# Side-chain swaps in a nanobody against a YokE-like PH domain

The target is a YokE-like PH domain-containing protein from Bacillaceae.

Target sequence: MNRKITLQQDENVLSSLTGLFESFDGMQNVYFGDLFLTNKRIFVVSNKLINVKVSLWFEGEKVGNVGHSKLIVGEHRITVRWTYKGNLHHFMKTFQQLNVNA

Starting nanobody, numbered sequentially along the chain: QWQLVESGGGLVQAGGSLRLSCTASGFESSNELMGWYRQTAGNEREWVALINTGGLTAYADSVKGRFTISRDNAKNTVYLQMNSLKPEDTAVYYCTAEGKITGGRLIDYWGQGTPVTVSS

All structures and binding outcomes here come from prediction, not measurement.

Round 1. Following Leu56→Lys in CDR2 and Glu98→Lys in CDR3, predicted affinity decreases relative to the starting design, which remains the incumbent. Leu56 lies against the target's Phe32, Trp82 and Tyr84, while Glu98 forms a salt bridge with target Lys53. The variant cannot be placed reliably, but burying a charge among those rings and setting lysine against lysine are both plausible costs.

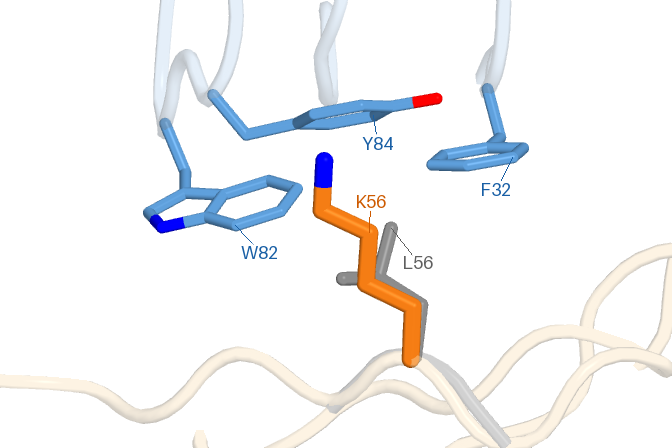
Leu56→Lys overlaid on the incumbent's pose, with the old side chain gray, the new one orange, and target Phe32, Trp82 and Tyr84 blue. In every panel, a dashed line is a polar contact in that particular model; the text follows the consensus of the predictions, so the two can differ.

Round 2. Think of Leu50→Val in CDR2 and Asp108→Glu in CDR3 as a predicted downgrade to binding. Leu50 touches target Leu20 and Trp82, and Asp108 hydrogen-bonds to the backbone of target Val30. No dependable complex emerges. Both swaps preserve chemical character but alter reach, so valine may fall short or glutamate may overshoot.

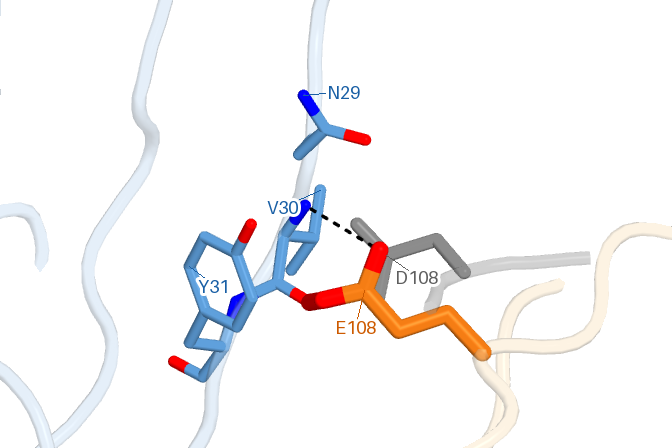
Asp108→Glu beside target Asn29, Val30 and Tyr31.

Round 3. Compared with the incumbent, the binder carrying Leu50→Phe and Leu56→Thr shows a loss of predicted affinity. Both CDR2 leucines rest on target Trp82, and the contacts of their replacements are uncertain. A rigid ring may crowd position 50, while threonine offers less nonpolar surface at 56.

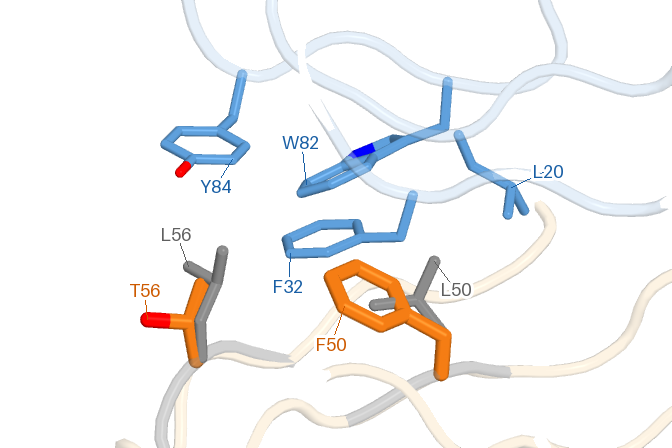
Leu50→Phe and Leu56→Thr overlaid near target Leu20, Phe32, Trp82 and Tyr84.

Round 4. After Glu98→Ala and Asp108→Leu, modelled affinity falls below the incumbent's. These nonpolar CDR3 side chains can form neither the salt bridge to target Lys53 nor a hydrogen bond to target Val30. With no trustworthy pose, there is no evidence of packing that compensates.

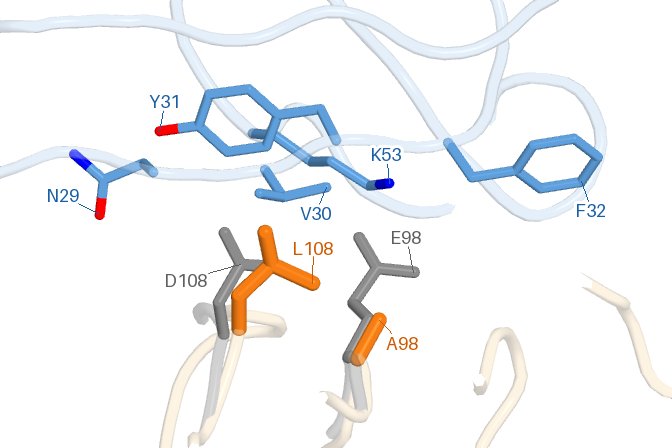
Glu98→Ala and Asp108→Leu overlaid near target Val30, Phe32 and Lys53.

Round 5. Think of Arg105→Tyr and Asp108→Phe, both in CDR3, as a predicted upgrade, and both are carried forward. Phe108 gives up the backbone hydrogen bond but lies against target Val30 and Phe32. The binder shifts, bringing framework Trp47 onto target Arg81 and CDR3 Leu106 onto target Lys48. Position 105 has no persistent contact before or after, so the new ring at 108 is the likelier cause, although it is not tested alone.

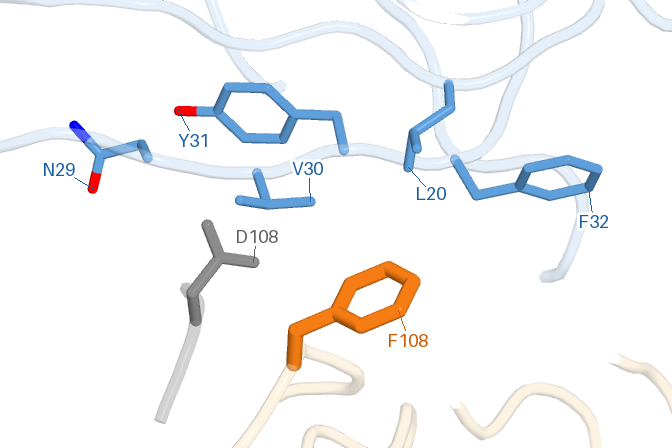
Asp108→Phe beside target Leu20, Val30, Tyr31 and Phe32.

Round 6. Against the new incumbent, the binder carrying Ala58→Met and Phe108→Tyr shows a large loss of computed affinity, and its placement is unresolved. Ala58 in CDR2 already touches target Trp82, so methionine may lack room. Tyrosine adds a hydroxyl that could be costly to bury beside target Val30 and Phe32.

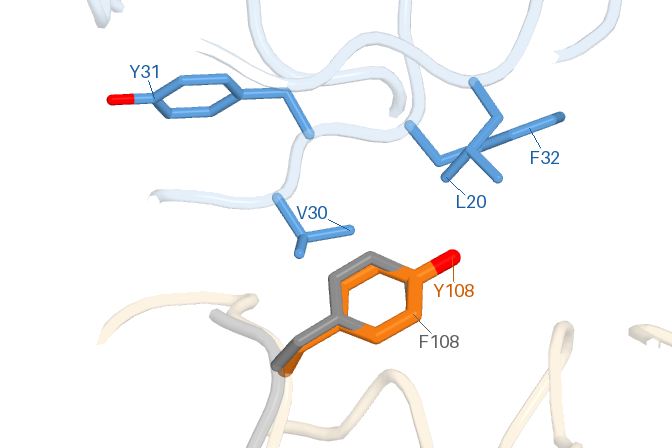
Phe108→Tyr beside target Leu20, Val30, Tyr31 and Phe32.

Round 7. With Glu32→Leu in CDR1 and Thr53→Ser in CDR2, predicted affinity drops far below the incumbent's. The binder's Glu32 lies against target Lys48, whereas Thr53 has no regular partner on the target. Losing a negative charge near that lysine may matter, but no reliable pose results, and the old contacts hardly explain so large a fall.

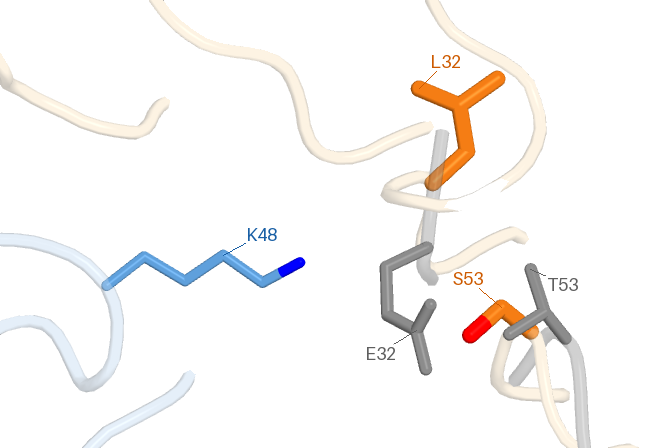
Glu32→Leu and Thr53→Ser overlaid on the incumbent's pose, with target Lys48.

Round 8. Regard Ala58→Trp and Glu98→Ile as a major downgrade to modelled binding. In the incumbent, Glu98 now only grazes target Phe32 and Lys48, so its original salt bridge is no longer at stake. The new contacts are unknown, but a bulky indole in place of the methyl beside target Trp82 suggests crowding.

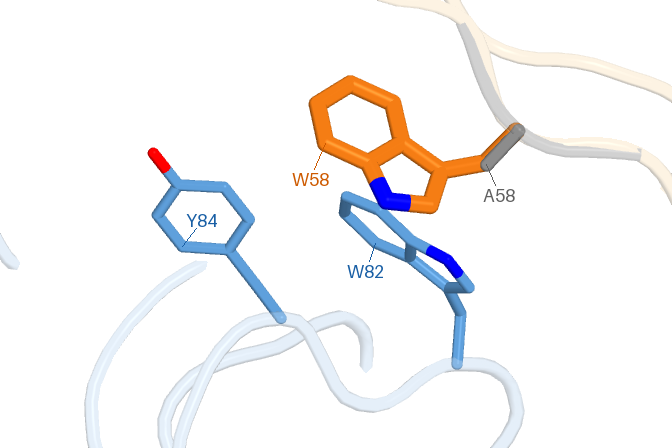
Ala58→Trp overlaid near target Trp82 and Tyr84.

Round 9. Relative to the incumbent, the binder carrying Leu33→Trp and Leu50→Asn shows a steep loss of predicted affinity and finds no convincing pose. Leu33 in CDR1 meets target Phe32, and Leu50 meets target Trp82. Tryptophan may be too large for the first contact, and asparagine too polar for the second.

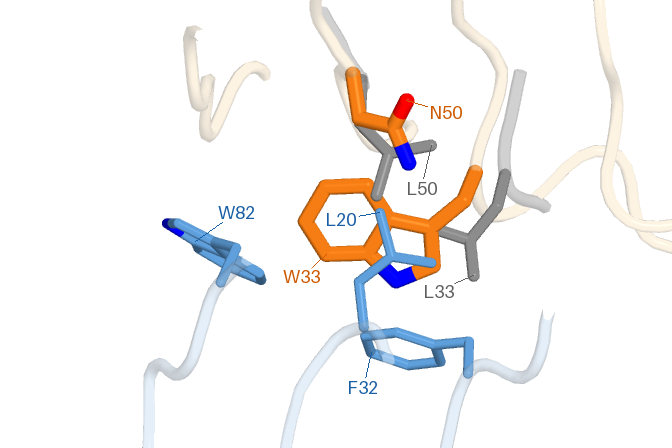
Leu33→Trp and Leu50→Asn beside target Leu20, Phe32 and Trp82.

Round 10. Following Tyr105→Arg and Leu106→Arg, expected affinity decreases from the incumbent's level. Tyr105 makes no lasting contact, but Leu106 rests against target Lys48. Two added positive charges in this part of CDR3 could repel that lysine, though the variant's placement is too uncertain to confirm it.

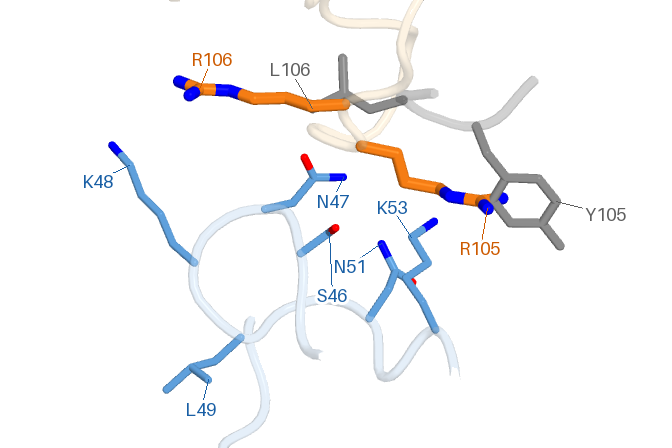
Tyr105→Arg and Leu106→Arg with target Lys48, Leu49 and Lys53.

Round 11. Think of Leu50→Glu and Glu98→Lys as a severe downgrade to predicted binding. The model settles on no clear arrangement. Judging from the incumbent, a carboxylate would replace nonpolar packing on target Trp82, at the cost of shedding water, while Lys98 would bring a like charge toward target Lys48.

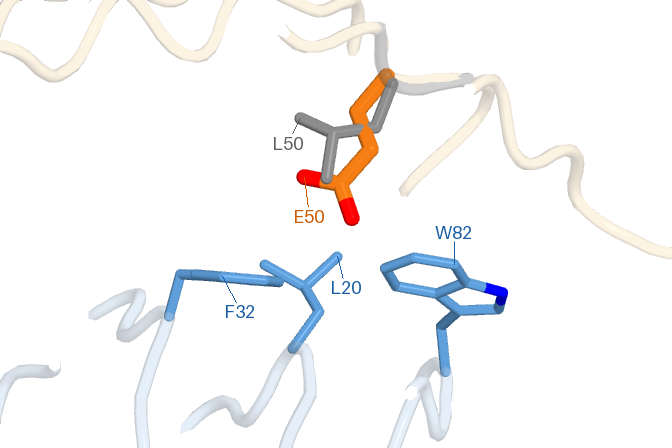
Leu50→Glu overlaid near target Leu20, Phe32 and Trp82.

Round 12. Compared with the incumbent, the binder carrying Asn52→Leu in CDR2 and Gly104→Asp in CDR3 shows a gain in predicted affinity, and both swaps are kept. Neither old residue consistently touches the target in the incumbent. Leu52 now meets target Phe32, while Asp104 merely brushes target Ile50 and Asn51. Elsewhere, Leu50 regains target Leu20, Glu98 settles against target Phe32, and Leu106 makes a backbone hydrogen bond with target Lys53. Better nonpolar cover for Phe32 is a reasonable explanation, but Asp104 may contribute.

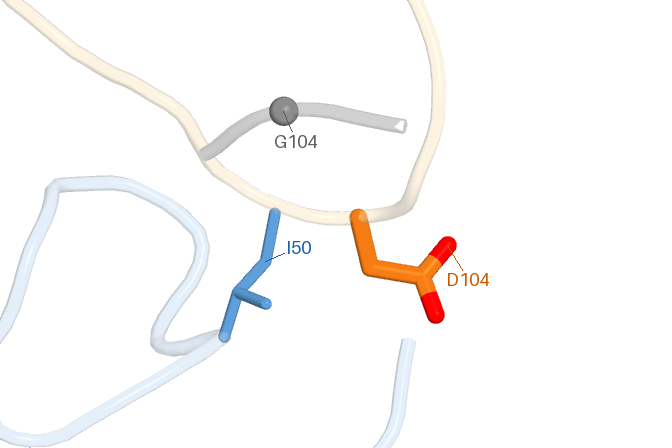
Gly104→Asp near target Ile50, with the earlier binder overlaid on the variant's pose.

Round 13. After Leu56→Val in CDR2 and Ile107→Gln in CDR3, computed affinity increases, and this variant replaces the incumbent. Valine keeps the contacts with target Trp82 and Tyr84, and Leu52 now reaches Tyr84 too, perhaps because its neighbour is smaller. Gln107 gives up isoleucine's faint contact with target Lys53. A close approach of like charges, framework Glu44 and target Glu22, also disappears, so the benefit may be partly indirect.

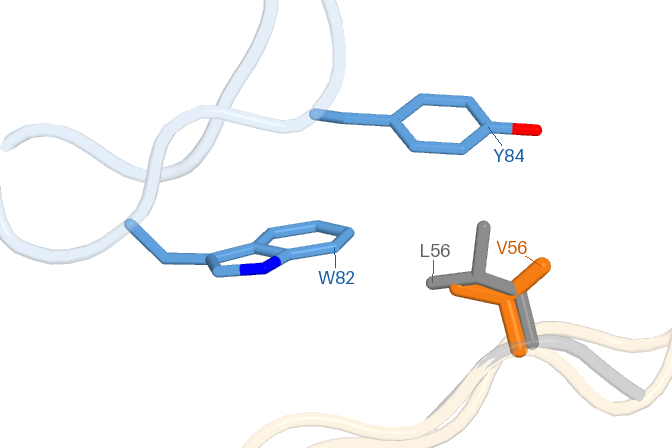
Leu56→Val beside target Trp82 and Tyr84.

Round 14. Regard Leu50→Met and Leu106→Tyr as a predicted downgrade from the incumbent. Methionine retains target Trp82 but loses target Leu20. Tyr106 lies against target Lys48 and Leu49 without the backbone hydrogen bond to target Lys53, and Leu52 parts from target Tyr84. The added packing apparently does not repay these losses.

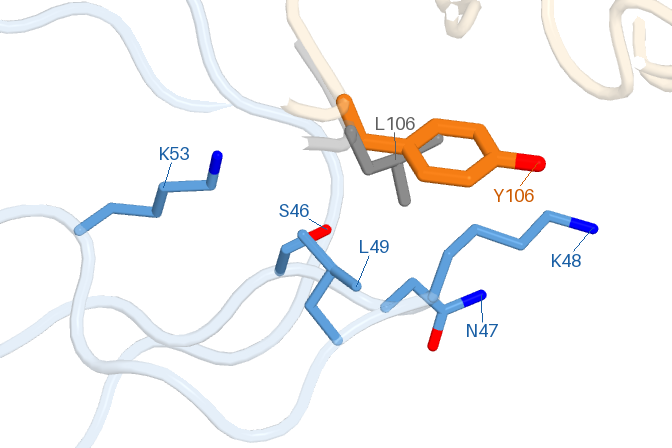
Leu106→Tyr beside target Lys48, Leu49 and Lys53.

Round 15. Against the incumbent, the binder carrying Leu33→Phe and Leu50→Val shows a loss of modelled affinity. The shorter Val50 still touches target Trp82 but no longer reaches target Leu20. Phe33 picks up Leu20 while keeping target Phe32. The same target residues are thus contacted, which suggests that how they are covered matters, and that a ring at 33 does not substitute for leucine's reach at 50.

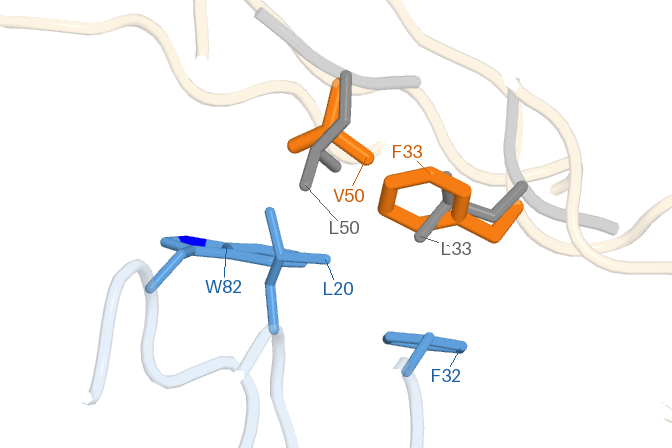
Leu33→Phe and Leu50→Val beside target Leu20, Phe32 and Trp82.

Round 16. With Ala58→Trp and Phe108→Trp, predicted affinity falls sharply from the incumbent's, leaving no credible pose. Phe108 by now fits against target Leu20, Val30, Tyr31 and Phe32, and Ala58 still abuts target Trp82. Either site could be overfilled by tryptophan.

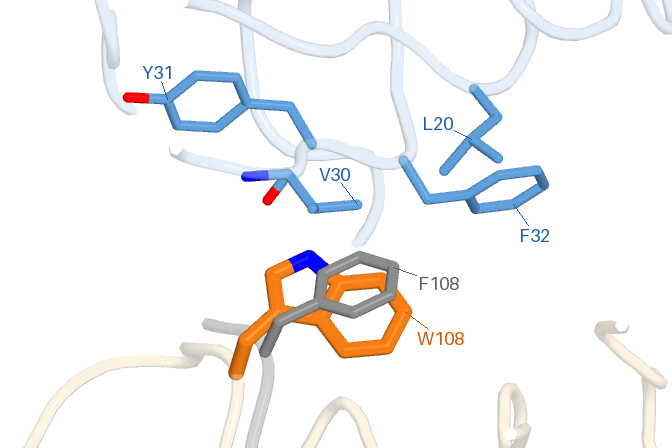
Phe108→Trp beside target Leu20, Val30, Tyr31 and Phe32.

Round 17. Think of Val56→Thr and Ala58→Thr as a large predicted downgrade from the incumbent. Thr58 adds a hydrogen bond to target Trp82, binder Glu32 gains a salt bridge with target Lys48, and Leu106 reaches target Leu49. However, position 56 loses target Tyr84, Leu50 loses target Trp82, Phe108 loses target Leu20, and framework Tyr37 no longer packs against target Glu22. The new polar bonds seem a poor exchange for this disrupted packing.

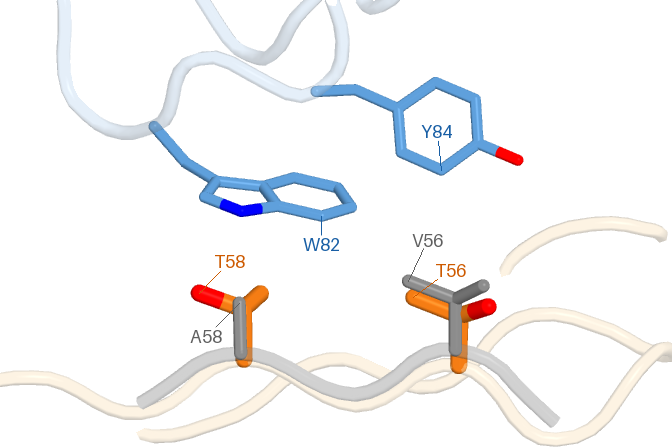
Val56→Thr and Ala58→Thr beside target Trp82 and Tyr84.

The best design is the incumbent from round 13, carrying Asn52→Leu, Leu56→Val, Gly104→Asp, Arg105→Tyr, Ile107→Gln and Asp108→Phe. It is predicted to bind far better than the start, with moderate confidence in its modelled interface.

Final nanobody: QWQLVESGGGLVQAGGSLRLSCTASGFESSNELMGWYRQTAGNEREWVALILTGGVTAYADSVKGRFTISRDNAKNTVYLQMNSLKPEDTAVYYCTAEGKITGDYLQFYWGQGTPVTVSS

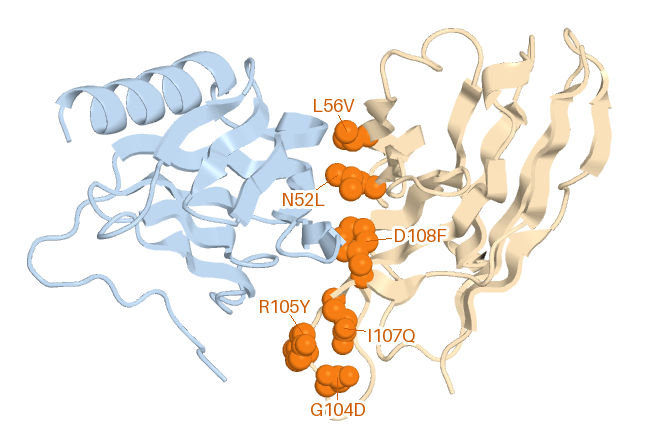
The final complex, with the target pale blue, the binder pale orange, and side chains that differ from the start as orange spheres.

The predictions favor a binder that covers the target's strand residues Leu20, Val30, Phe32, Trp82 and Tyr84 with closely sized nonpolar side chains. That means phenylalanine at binder position 108, leucines at 33, 50 and 52, valine at 56 and a small alanine at 58, supported by framework Trp47 and Trp110. Around this patch, the favored model keeps hydrogen bonds from Tyr37 to target Glu22, Arg45 to target Gln28 and Leu106 to target Lys53, the last two involving backbone, plus a salt bridge from Glu44 to target Arg77. Positions 104, 105 and 107 make little direct contact.

Because the swaps come in pairs, individual preferences remain inferences. On that footing, the predictions argue against charged or polar side chains at 50 and 56, anything larger than alanine at 58, aromatic rings at 33, and tyrosine or tryptophan at 108. They also favor leaving binder Glu32, Leu50, Glu98 and Leu106 in place. Added hydrophobic bulk appears useful only where its shape preserves the neighbouring contacts.